Here is our target, bacterial ribosome-binding factor A: MSYRLEKFTSTLQQTLAEILTRDSLNPDFKLVSIMRVQLGRDLKKATVAISCPPGKEDHVLQQLNRSQGFIKRQLDRKMILRHMPELEFVKDSALELEQQISRLQKEGDNESTRS

And here is the nanobody we started from: QVQLQESGGGLVQAGGSLRLSCAASGTIFSIHWSGWYRQAPGKEREFVATISNQGDTIYADSVKGRFTISRDNAKNTVYLQMNSLKPEDTAVYYCAVNVRLSPYPSDYRDYWGQGTQVTVSS

The site ran from the target's helical residues T21, P27, D28, K30 and L31, along a strand carrying S33 and M35, to a loop with P53, P54 and K56. All three of the nanobody's CDR loops reached it, as did the framework residues Y37, F47 and W112. Numbering is sequential along each chain.

Every structure here was computed, and every verdict on binding came from those predictions, with nothing measured. Each mutant carried one swap in the nanobody and was compared with the working design, the best we had at that point.

We began with H32W, in CDR1. The histidine lay against the target's L31, V32 and S33 and hydrogen-bonded to S33. Computed against the starting design, the swap was strongly negative for binding. The mutant had no reliable placement on the target, perhaps because the larger ring could not fit where histidine had.

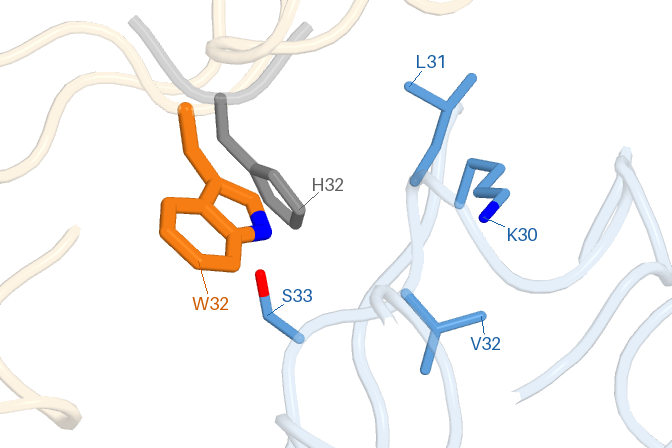
H32W beside target K30, L31, V32 and S33, with the old side chain gray, the new one orange and target residues blue. These views use one predicted model apiece and draw its polar contacts as dashes; the text goes by what most predictions agree on, which may be fewer bonds.

Next came S106A, in CDR3. The serine rested on the target's M35 and hydrogen-bonded to its backbone. The prediction flagged this mutant as probably far looser than the working design. Its position on the target became uncertain. Alanine may have been a poor compromise, still taking up room beside the strand but with no hydroxyl to offer.

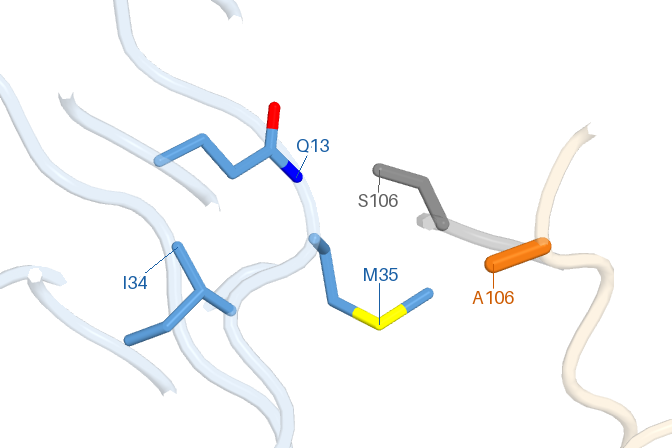
S106A, overlaid on the earlier design's pose, with target Q13, I34 and M35.

Further along CDR3 was Y108I, where the tyrosine lay across the target's S33 and M35. This mutant was predicted to bind much worse. No dependable complex emerged. Isoleucine branches right next to the backbone, and that shape may have sat awkwardly against the strand.

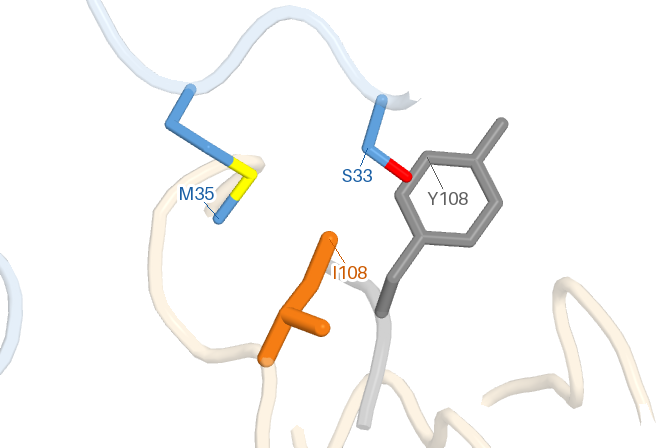
Y108I with target S33 and M35.

H32S took us back to the histidine on the target's L31, V32 and S33. From what the model said, the swap likely diminished binding greatly, and it left the docking unresolved. With both a larger and a smaller residue faring badly, histidine's particular size and polarity seemed to matter.

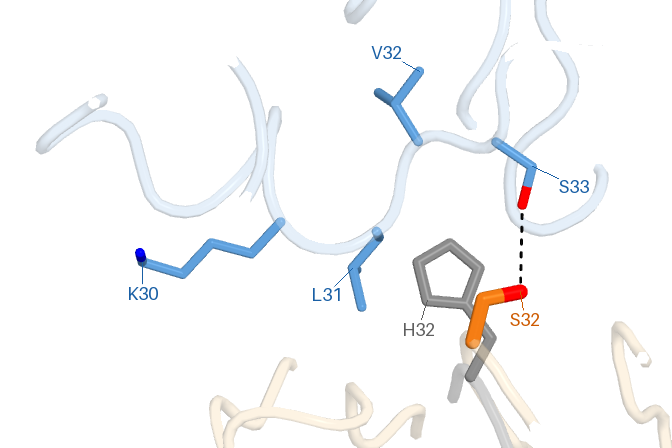
H32S with target K30, L31, V32 and S33.

In CDR2, I58Y replaced an isoleucine nestled against the target's P27, D28 and L31. All told, the mutant was expected to bind far more weakly. The model could not settle on a complex. Plausibly, this patch suited a medium-sized aliphatic side chain and could not accommodate a long aromatic one.

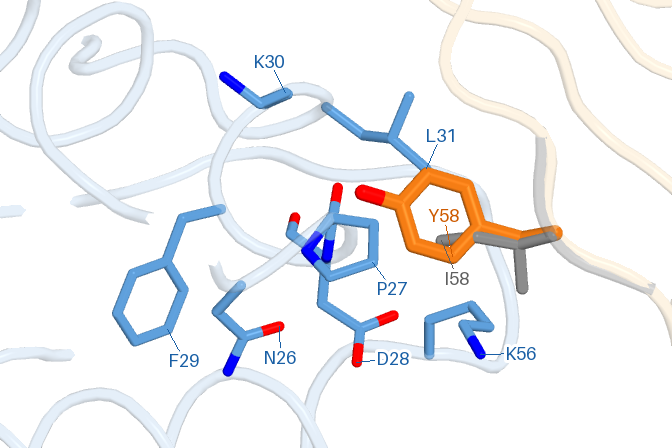
I58Y, overlaid on the earlier design's pose, with target N26 through L31 and K56.

Q54A was in the same loop. The glutamine hydrogen-bonded to the target's K30 and to the backbone of T21. With alanine there, the nanobody was predicted to be a much looser partner, and no trustworthy arrangement was found. A methyl group can make neither bond, so the swap probably removed a polar anchor.

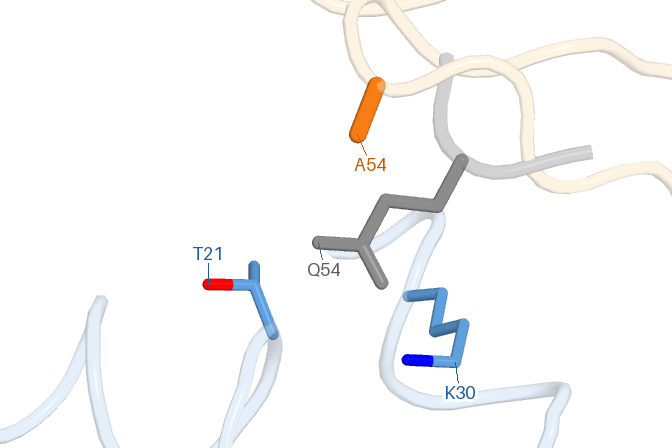
Q54A with target T21 and K30.

Then came S52E, at a CDR2 serine that only grazed the target's K30 and L31. The computed effect on binding was strongly negative. You might expect glutamate to pair with that lysine, but the model offered no convincing complex. There may have been too little room for a longer, charged side chain.

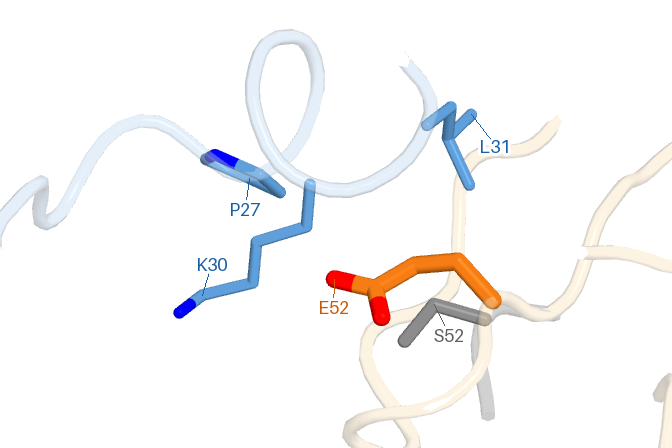
S52E, overlaid on the earlier design's pose, with target P27, K30 and L31.

D56V changed the CDR2 aspartate that leaned on the target's K30. The model flagged it as probably far looser, and could not place it with any certainty. Valine has no negative charge to complement a lysine, which was a likely part of the cost.

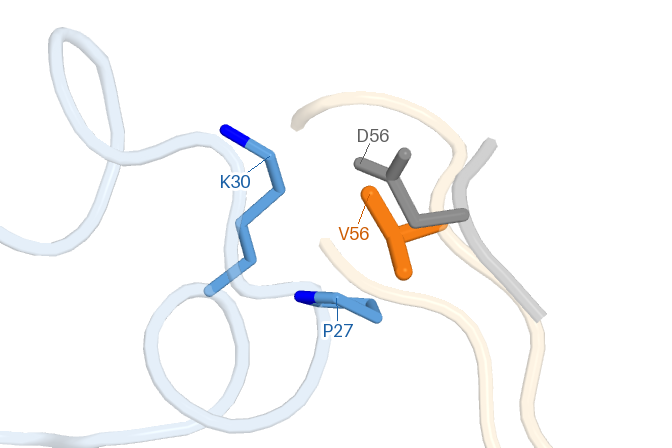
D56V with target P27 and K30.

Y104R changed a CDR3 tyrosine that had no lasting contact with the target. This mutant was predicted to bind better, and it became the working design. The arginine made no lasting contact either, and the nanobody's I58 lost touch with the target's L31. The contacts did not explain the gain.

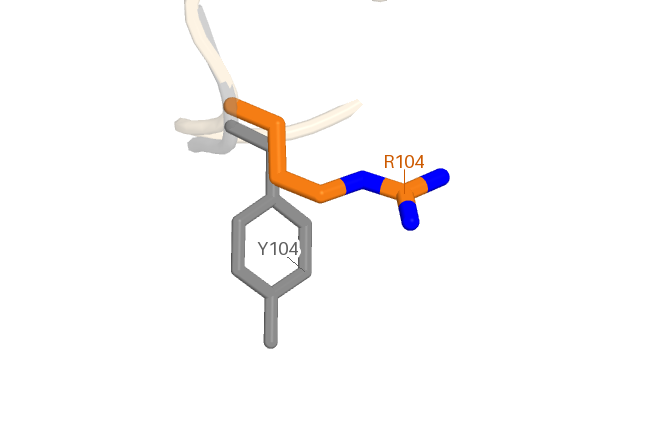
Y104R, with no target residue close enough to be drawn.

With R104 in place, we came to N98L. This CDR3 asparagine hydrogen-bonded to the target's S33. According to the model, the swap likely weakened binding severely, and the binding geometry became unclear. Leucine is similar in size but cannot hydrogen-bond through its side chain, so it may have been a poor neighbor for the serine's hydroxyl.

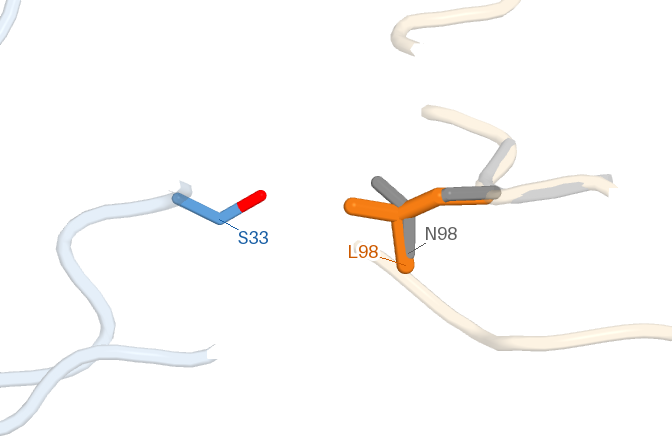
N98L, overlaid on the earlier design's pose, with target S33.

T50R, in CDR2, replaced a threonine tucked against the target's L31 and P53. On balance, the mutant was expected to bind far more weakly. It had no well-defined place on the target. Arginine probably brought too much length and charge to a snug, nonpolar spot.

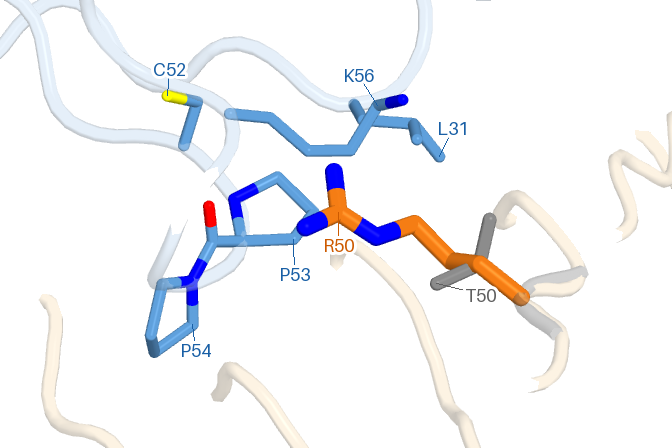
T50R, overlaid on the earlier design's pose, with target L31, C52, P53, P54 and K56.

Y108R returned to the tyrosine over the target's S33 and M35. With this swap, the nanobody was predicted to be a looser partner. The arginine kept both contacts and added a hydrogen bond to S33, and the nanobody's I58 regained the target's L31. But N98 lost its own bond to S33, while Q54 lost its hydrogen bond and D56 its salt bridge to the target's K30. Those losses apparently outweighed the gains.

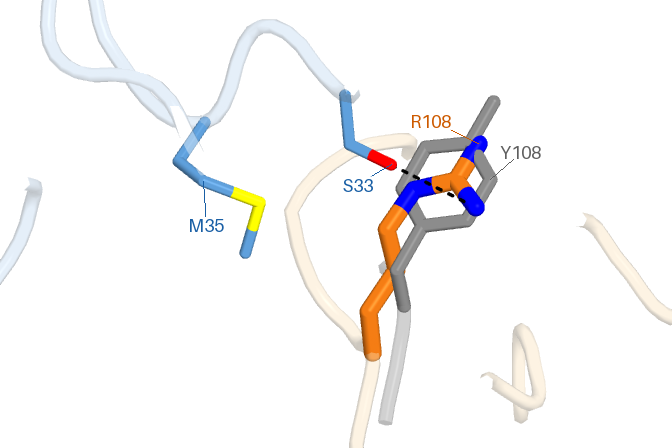
Y108R with target S33 and M35.

D110P changed a CDR3 aspartate that just brushed the target's P54. Computed against the working design, it was strongly negative for binding. No credible complex formed in the model. Proline restricts the backbone and lacks an amide hydrogen, so it may have distorted the base of the loop.

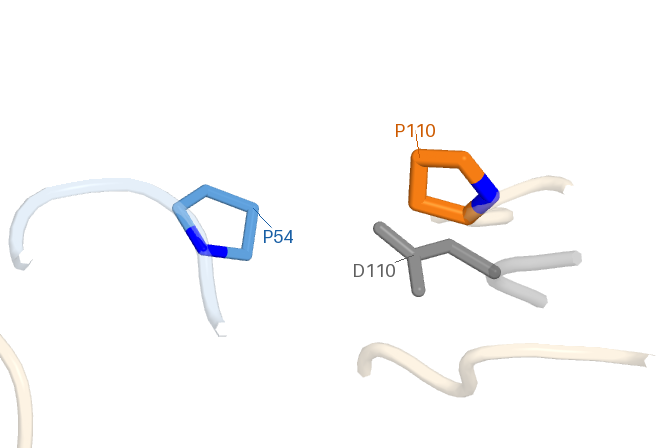
D110P with target P54.

D56G removed the aspartate that, in this working design, both touched the target's K30 and formed a salt bridge with it. The prediction marked the mutant as probably much looser. Glycine held no contact, although the nanobody's I58 recovered the target's L31 and its S106 gained a hydrogen bond to the backbone of the target's I34. Taken with the valine result, this pointed to the negative charge as the important feature.

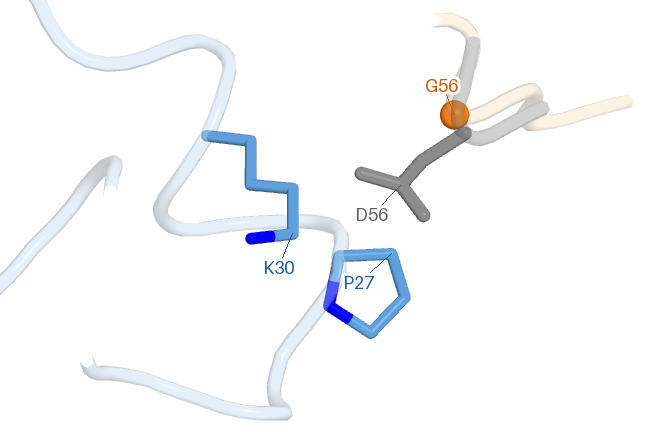
D56G with target P27 and K30.

Y108S put a small side chain where tyrosine covered the target's S33 and M35. The mutant was predicted to bind about as well, and we kept the tyrosine. Serine only skimmed S33, and the nanobody lost the hydrogen bonds from H32 to the target's V32 backbone and from N98 to S33. So the ring seemed dispensable, and isoleucine and arginine had probably introduced problems of their own.

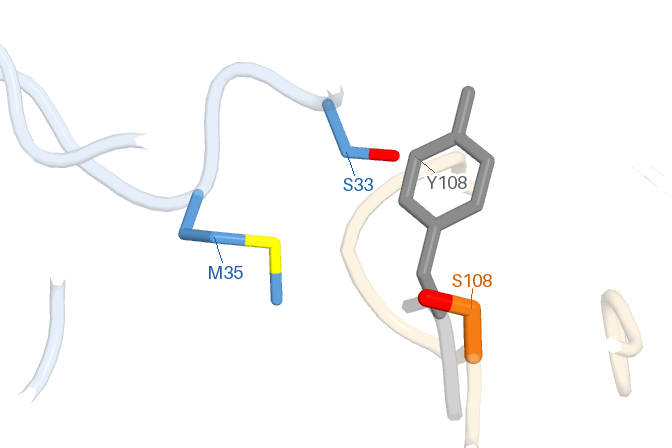
Y108S with target S33 and M35.

I58V trimmed the isoleucine, which now touched the target's P27 and D28. From what the model said, this likely diminished binding. Valine kept P27 but no longer reached D28. It was apparently a little too short, just as tyrosine had seemed too large.

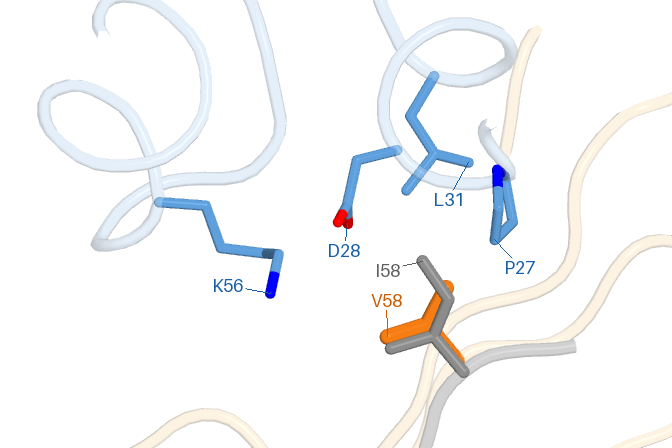
I58V with target P27, D28, L31 and K56.

D110L revisited the aspartate at the edge of the target's P54. All told, the mutant was expected to bind more strongly, and it became the working design. Leucine settled against P54, although the nanobody's H32 lost its contact with the target's L31 and its hydrogen bond to S33. A nonpolar side chain probably suited the proline ring better than a charge did, and leucine supplied one without proline's backbone constraints.

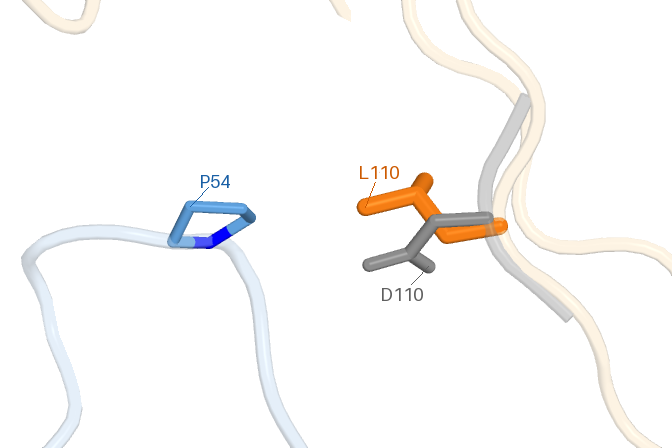
D110L with target P54.

On that background came S106G. The serine lay against the target's M35 and hydrogen-bonded to both its backbone and Q13. With glycine there, the nanobody was predicted to be a tighter partner, and the swap was kept. Glycine made only glancing contact with the target's Q13, I34 and M35, so new contacts did not account for the gain. Perhaps it let the loop adopt a shape that alanine could not, although alanine was tested on an earlier background.

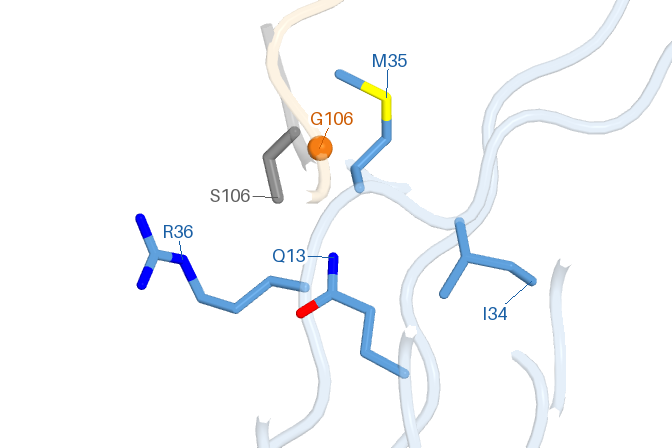
S106G with target Q13, I34, M35 and R36.

That mutant was the best overall. It carried Y104R, D110L and S106G, all in CDR3, and it was predicted to bind far better than the starting design, with a confidently modelled interface.

Here is its sequence: QVQLQESGGGLVQAGGSLRLSCAASGTIFSIHWSGWYRQAPGKEREFVATISNQGDTIYADSVKGRFTISRDNAKNTVYLQMNSLKPEDTAVYYCAVNVRLSPRPGDYRLYWGQGTQVTVSS

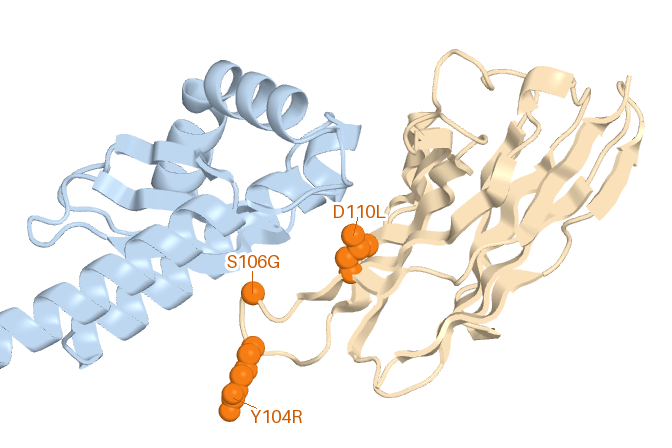
The whole final complex, with the target pale blue, the nanobody pale orange and the side chains that differ from the start shown as orange spheres.

So what does this target want? Around its K30, the predictions favored polar partners: the nanobody's D56 for a salt bridge, and Q54 for hydrogen bonds to that lysine and the T21 backbone. Against the target's P27, D28, L31 and P53, they favored a close fit from I58 and T50, with a small S52 nearby. Along the target's V32 and S33, they favored keeping H32 and N98.

The target's P54 attracted nonpolar company, with L110 joining the nanobody's W33, Y37 and W112, while F47 lay against the target's K56. Those aromatics were never swapped, so their importance rests on modelled contacts alone. Elsewhere in CDR3, the predictions favored arginine at 104 and glycine at 106, for reasons the contacts left open, and accepted tyrosine or serine at 108.

They argued against extra bulk at nanobody positions 32, 50, 52 and 58, against shrinking 32 or 58, and against stripping the polar groups from 54, 56 or 98. Alanine at 106, isoleucine or arginine at 108 and proline at 110 were disfavored too.